# Shaping a minibinder against a HicB family antitoxin

The target, a HicB family antitoxin from Eggerthella: MSEAGRSNMLSYRGYSTFVRYDTASGRLYGKLEGVRAYVDYELDDRYGSVEEAFREAVDDYLAYCEDAGIVPEKPYSGKFNVRVTPTLHAAAAAKADREGTTLNNVVKEALAAYV

The starting 63-residue, three-helix minibinder: MSIEDFEEMAREIRRMARRGESREEVLRALRELKRIFRREFSRDFPENVAFLEAWLERRFRRQ

Computed backbone of the complex, before any changes:
Amino acid sequence: MSEAGRSNMLSYRGYSTFVRYDTASGRLYGKLEGVRAYVDYELDDRYGSVEEAFREAVDDYLAYCEDAGIVPEKPYSGKFNVRVTPTLHAAAAAKADREGTTLNNVVKEALAAYV
Amino acid sequence: MSIEDFEEMAREIRRMARRGESREEVLRALRELKRIFRREFSRDFPENVAFLEAWLERRFRRQ
């Protein structure tokens, strides 16, 4: 099952976001995902859609980087290499076998629970 | 203090600027956000708020 195509996810110029709803203000909002910089957007009267608000936030971020002489952060790809002990590796593989899933999924779920 | 609380404060600062609150009030709120962030979230502060600061500077320069 792919996570691509979620109705609340947007992409633009290599950046992505999950659109969220603030029940207190009644507004759609979000932030750039996968970067350390905090870049947010919010749907208000100036935009016809949350997509427009998101795209403007990305454009503003990139313009800021250019004006400041900063290389824009590239979002984390979700791929990285880790080294674990042979014992931990075996335990994770065994868990994957018992649950009918993959080693990758076991690691993904473990990280999601920890962070 | 959670990262979600920090994010809500940052959004409110941007809203304050948009609705025309004074430069002094907005910058005071920004200073408070930076103080809280430094105390709560160690040394990731510059990257997390630098864009907001630049955005506010551009907005006030046009006034």
């Amino acid at each position: 099952m792919s996570e691509a195509g979620r109705s609340n996810m947007l992409s633009y110029r290599g950046y992505s976001t999950f659109v969220r709803y603030d029940t207190a203000s009644g507004r759609l909002y979000g932030k750039l995902e996968g970067v350390r910089a905090y870049v947010d957007y919010e749907l208000d009267d100036r935009y016809g859609s949350v997509e427009e608000a998101f795209r403007e936030a990305v454009d503003d971020y990139l313009a800021y980087c250019e004006d400041a002489g900063i290389v824009p952060e590239k979002p984390y790809s979700g791929k990285f290499n880790v080294r674990v002990t042979p014992t931990l590796h075996a335990a994770a593989a065994a868990k994957a076998d018992r649950e009918g899933t993959t080693l990758n999924n076991v690691v993904k779920e473990a990280l999601a629970a920890y962070v | 203090m959670s990262i979600e609380d920090f994010e809500e404060m940052a959004r409110e600062i941007r809203r304050m600027a948009r609705r025309g609150e004074s430069r002094e009030e907005v910058l005071r709120a920004l200073r408070e956000l930076k103080r809280i962030f430094r105390r709560e979230f160690s040394r990731d502060f510059p990257e997390n708020v630098a864009f907001l600061e630049a955005w506010l500077e551009r907005r006030f320069r046009r006034q």

The site spans target strands (Y29, K31, D40, E42), loops (including R36 to V39, D44 and R46) and a helix (D60, Y61, Y64). All structures and binding changes here were computed, not observed in an experiment.

Each mutant was built on, and compared with, the best design so far: the baseline. Residues belong to the binder unless labelled as the target's. The starting design had no reliable placement on the target.

## E7I, R18K and F51N

This mutant was predicted to bind worse. Helix 1 lost an acid and helix 3 an aromatic ring, but neither design docked convincingly, so contacts offered no explanation.

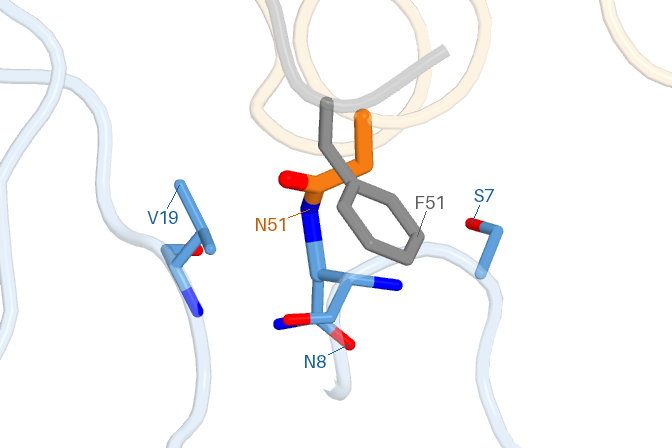
F51N near target S7, N8 and V19, with the old binder overlaid on the new pose (old side chain gray, new orange, target blue). Throughout, dashed lines are the polar contacts of just the one model drawn; the text goes by what most predictions agree on, which may be fewer bonds.

## R15N, R18Y, D44T and F51L

These replacements were expected to give a weaker binder. They removed charges from helices 1 and 3 and made position 51 aliphatic, leaving the placement uncertain.

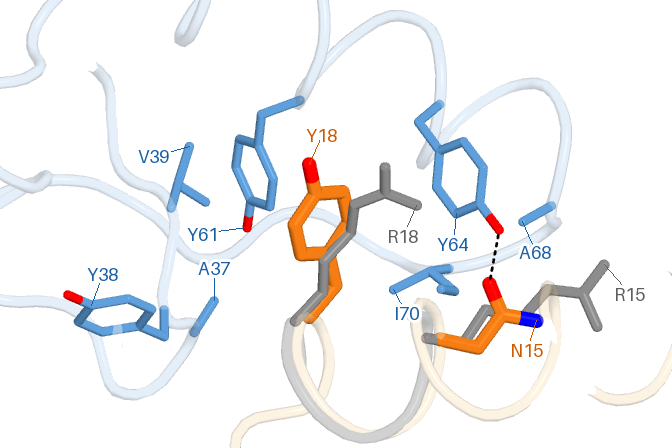
R18Y and R15N, overlaid near target Y38, Y61 and Y64.

## E7V, R14K and R15Q

The mutant was predicted to bind worse. Helix 1 gave up charges at positions 7 and 15 without settling on the target.

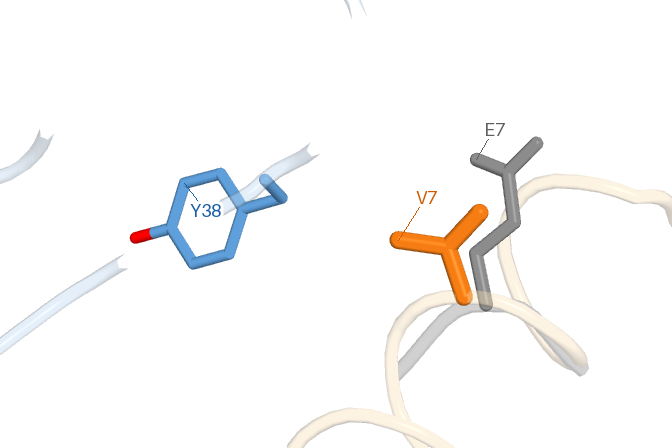
E7V, overlaid near target Y38.

## F6T, R14E and R15E

A weaker binder was expected. Acids replacing arginines on helix 1 could be repelled by the site's own acids, though no dependable pose supported that inference.

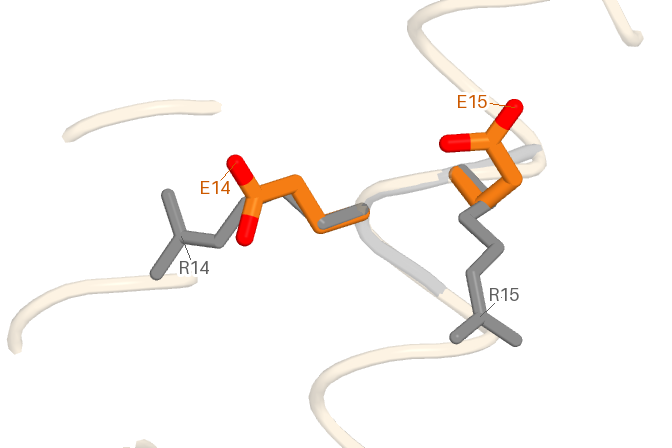
R15E and R14E overlaid, with no target residue close enough to draw.

## R15M, D44E and A50G

This combination was predicted to bind worse. Glycine tends to loosen a helix, but with the binder still unplaced, the cause remained unknown.

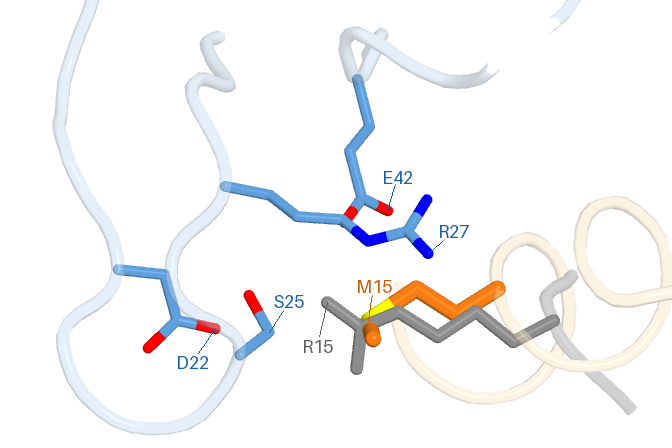
R15M near target D22, S25, R27 and E42.

## F6Y, E8K and A50M

Predicted binding was about the same. An added hydroxyl and a charge reversal on helix 1, with more bulk on helix 3, produced no clear pose. The starting design remained the baseline.

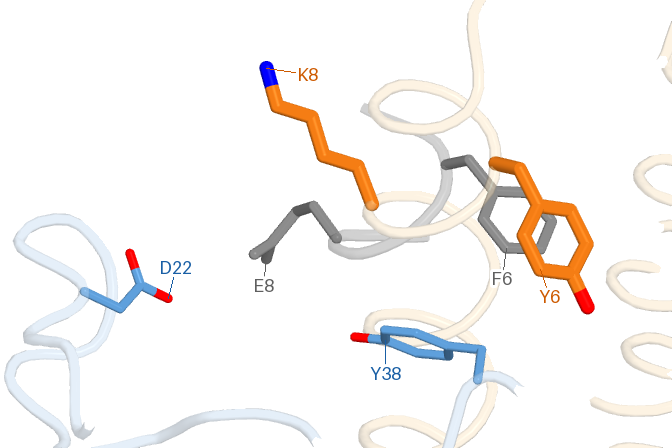
F6Y and E8K near target D22 and Y38.

## R43E and F51Y

This mutant was predicted to bind far better and became the baseline. The binder now had a defined pose. On helix 3, Y51 lay against target V39, D60, Y61 and Y64 and hydrogen-bonded to target D60. Tyrosine suits such a patch, offering a ring for the nonpolar surface and a hydroxyl for the acid.

E43, in the preceding loop, made no lasting contact, although its charge reversal might have helped near target R36. Neither replacement was tested alone.

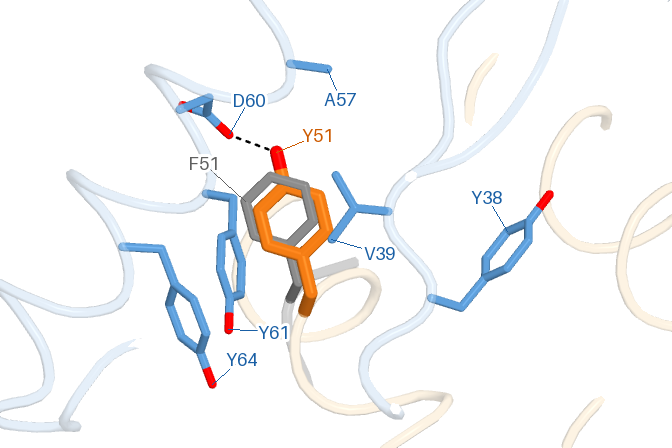
F51Y among target V39, D60, Y61 and Y64.

## R14N, N48S and R59W

A stronger binder was expected, and all three replacements were kept. On helix 1, N14 traded arginine's salt bridge with target D40 for a hydrogen bond and packing, while R18 picked up a bridge to that acid. R15 no longer sat near the like-charged target R27.

On helix 3, the smaller S48 retained a hydrogen bond to the backbone of target R36 but lost the backbone link to target Y38. W59 leaned on target R46, where arginine had made no lasting contact. The gain could not be assigned to one replacement.

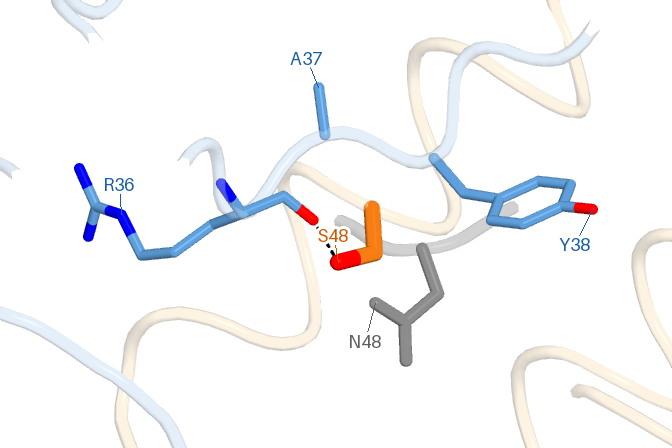
N48S beside target R36, A37 and Y38.

## D44A and E47L

The mutant was predicted to bind about as well as the baseline and was not kept. Both helix 3 acids had formed salt bridges with target R36; A44 lost contact and L47 only grazed it. Those bridges seemed dispensable here, or were offset by R11's new backbone hydrogen bond with target Y38.

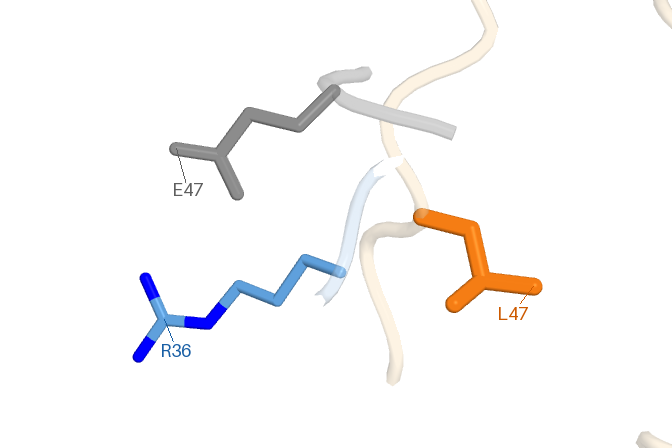
E47L, overlaid beside target R36.

## S42R and W55L

Little change in binding was expected, and the baseline stood. Loop position 42 stayed out of contact. On helix 3, W55 had only brushed target D60, whereas L55 packed against target Y64. R58 gained a salt bridge with target D67, but Y51 lost its contact with target V39 and its hydrogen bond to target D60. Gains and losses may have cancelled.

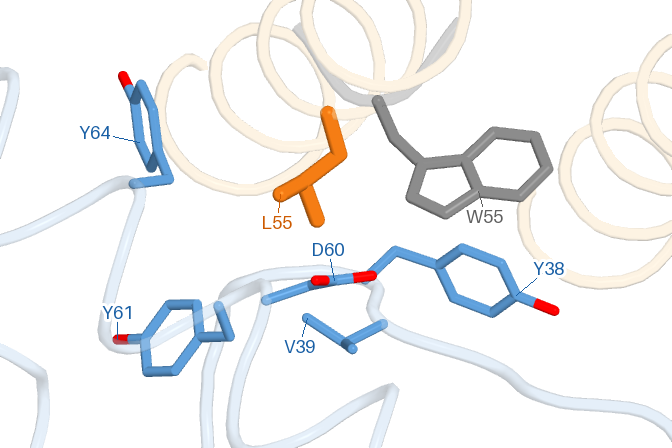
W55L near target D60, Y61 and Y64.

## E40I, D44E and E47A

Predicted binding again held level, leaving the baseline unchanged. Loop position 40 made no lasting contact either way. E44 and A47 merely skimmed target R36, giving up their salt bridges, and Y51 shifted its hydrogen bond from target D60 to the backbone of target Y61. The interface apparently tolerated some rearrangement of polar partners.

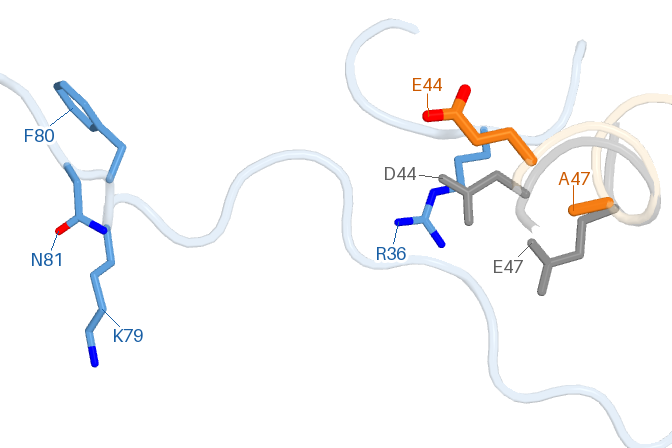
E47A and D44E near target R36, K79 and N81.

## A10M, F45K and Y51M

This mutant was predicted to bind far worse. The defined pose disappeared. A10 on helix 1 had rested against target Y38, where methionine may have been too bulky. M51 lacked the ring and hydroxyl that had fitted the patch around target Y61. F45 had no lasting target contact, though a lysine there could have disturbed the binder's fold.

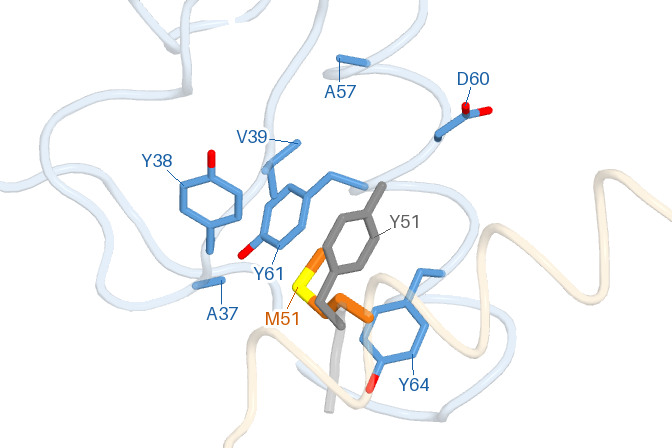
Y51M among target V39, D60, Y61 and Y64.

## N14K, E21V, F45I and E47L

The mutant was expected to be a stronger binder and became the baseline. K14 restored a positive charge opposite target D40, forming a salt bridge and a hydrogen bond to its backbone. R18 moved its bridge from target D40 to target D44, and R15 packed against target E42.

L47 exchanged a salt bridge with target R36 for packing against target R36 and A37, a fit for leucine's nonpolar side chain. V21 in a loop and I45 on helix 3 stayed off the target. E47L had brought no gain alongside D44A, so any benefit probably depended on its context.

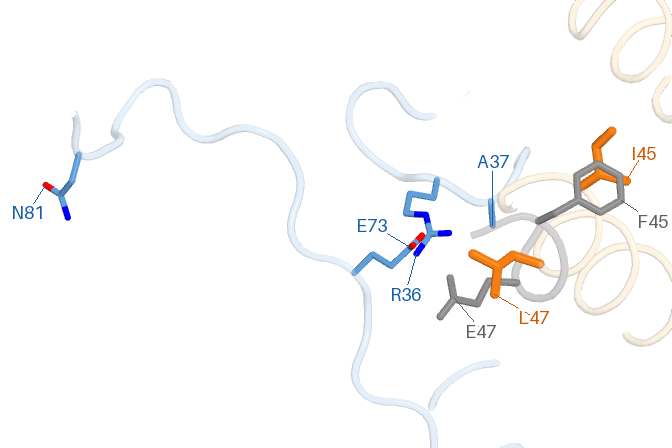
E47L and F45I near target R36, A37 and E73.

## E7D, K14V, R15P and R58Q

A far weaker binder was expected. No reliable pose survived. In the baseline, E7, K14, R15 and R58 had formed salt bridges with target K31, D40, E42 and D60, respectively. The replacements shortened the first side chain and neutralized the others, and proline probably disrupted helix 1 as well.

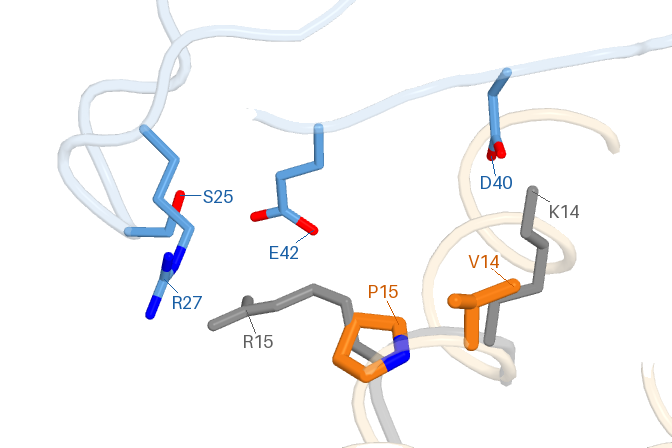
R15P and K14V, overlaid on the earlier pose near target D40 and E42.

## K14R, R15K and R58M

This mutant was predicted to bind far worse. Its placement became uncertain even though helix 1 kept its charges opposite target D40 and E42. Arginine and lysine differ in reach and hydrogen-bond geometry, which may have mattered, as may the loss of R58's salt bridge with target D60.

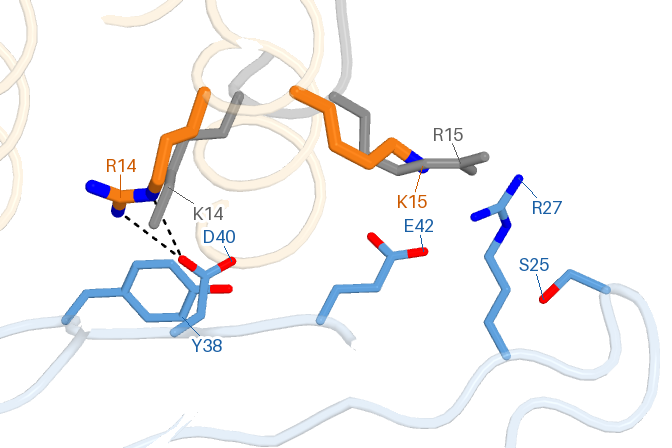
K14R and R15K near target R27, D40 and E42.

## R11E, R18I, D44Y and W55E

These replacements were expected to make a much weaker binder. The model no longer placed it reliably. R11 had lain against target Y29 and hydrogen-bonded to target Y38, R18 had bridged to target E42 and D44, and the binder's D44 had paired with target R36. The new side chains were poorly suited to those roles, and E55 could have faced repulsion from target D60.

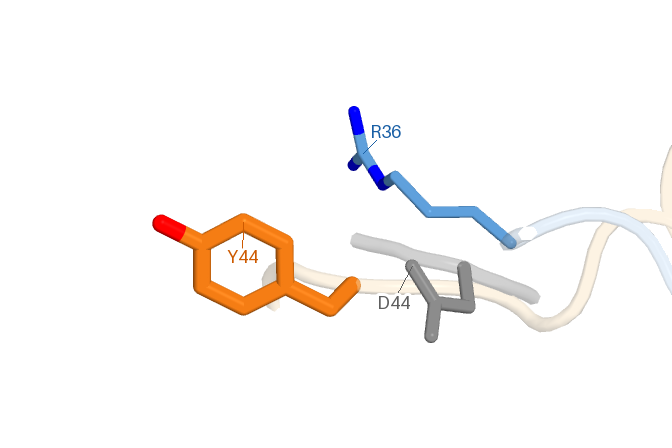
D44Y, overlaid on the earlier pose beside target R36.

## R18Q and Y51L

The pair was predicted to bind far worse. The pose was again lost. Neutral Q18 could not form salt bridges with target E42 and D44, while L51 offered target D60, Y61 and Y64 neither a ring nor a hydroxyl. Either loss could have been responsible.

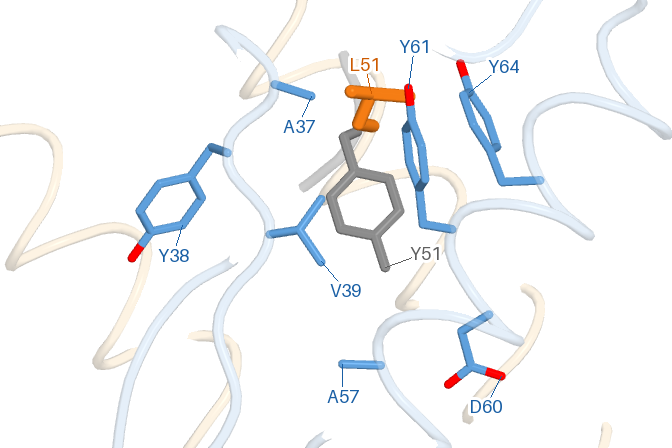
Y51L among target V39, D60, Y61 and Y64.

## R31A, R38G and V49I

Predicted binding was essentially unchanged, and the baseline stayed. These positions, in helix 2, a loop and helix 3, had no lasting target contact before or after. E43 lost a salt bridge it had by then formed with target R36, at no evident cost.

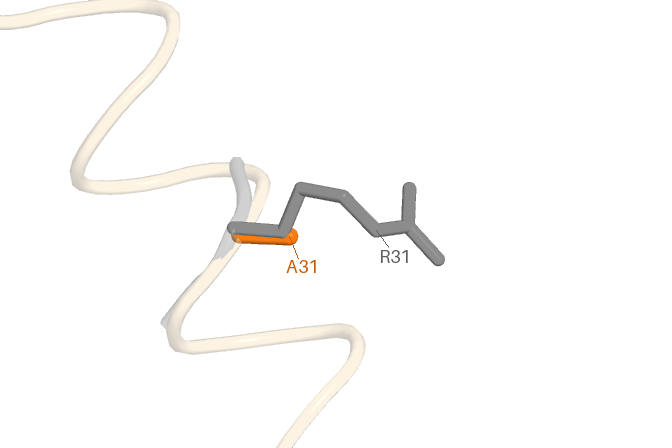
R31A, with no target residue close enough to draw.

## K14R, E43R, L47E and W59R

A far weaker binder was expected. R14 kept the salt bridge with target D40 but lost lysine's packing and backbone hydrogen bond. R43 turned an attraction to target R36 into a like-charge encounter, and E47 gave up leucine's packing to sit near another acid, target E73. R59 lost tryptophan's faint touch on target R46. Repulsion plausibly contributed to the drop.

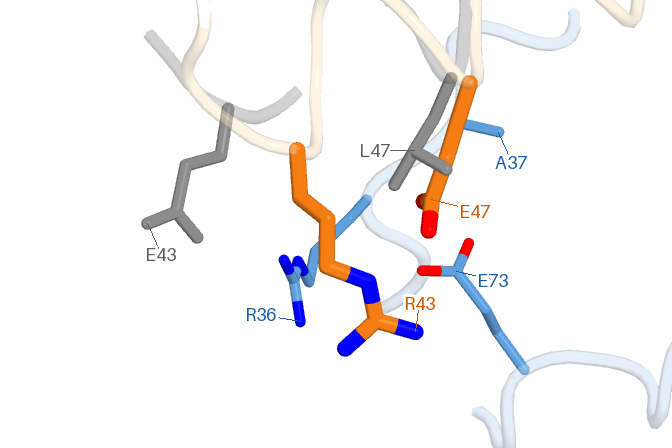
L47E and E43R near target R36, A37 and E73.

## What the predictions favor

The best design overall: MSIEDFEEMAREIKRMARRGVSREEVLRALRELKRIFRREFSEDIPLSVAYLEAWLERWFRRQ

It carried R14K, E21V, R43E, F45I, E47L, N48S, F51Y and R59W, and was predicted to bind far better than the start, with a well-defined interface.

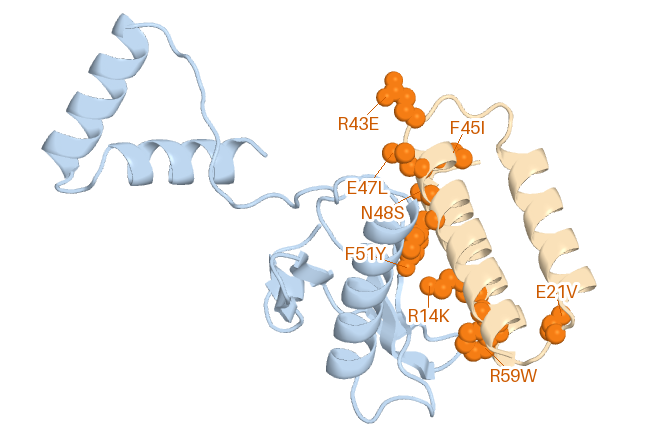
The final complex, with the target pale blue, the binder pale orange and side chains that differ from the start as orange spheres.

Because replacements came in groups, these preferences are inferences. On helix 3, the predictions favor tyrosine at 51 against target V39, D60, Y61 and Y64. Around it, leucine at 47 covers target R36 and A37, serine at 48 hydrogen-bonds to the backbone of target Y38, alanine at 54 meets target Y64, and arginine at 58 pairs with target D60.

On helix 1, they favor K14, R15 and R18 facing target D40, E42 and D44. E7 pairs with target K31, while small A10 and long R11 fit around target Y38. Acids at binder positions 43 and 44 complement target R36, although their salt bridges appeared expendable.

The predictions argue against losing the tyrosine at 51, neutralizing the basic residues that face the target's acids, putting proline in helix 1, or placing a positive charge beside target R36.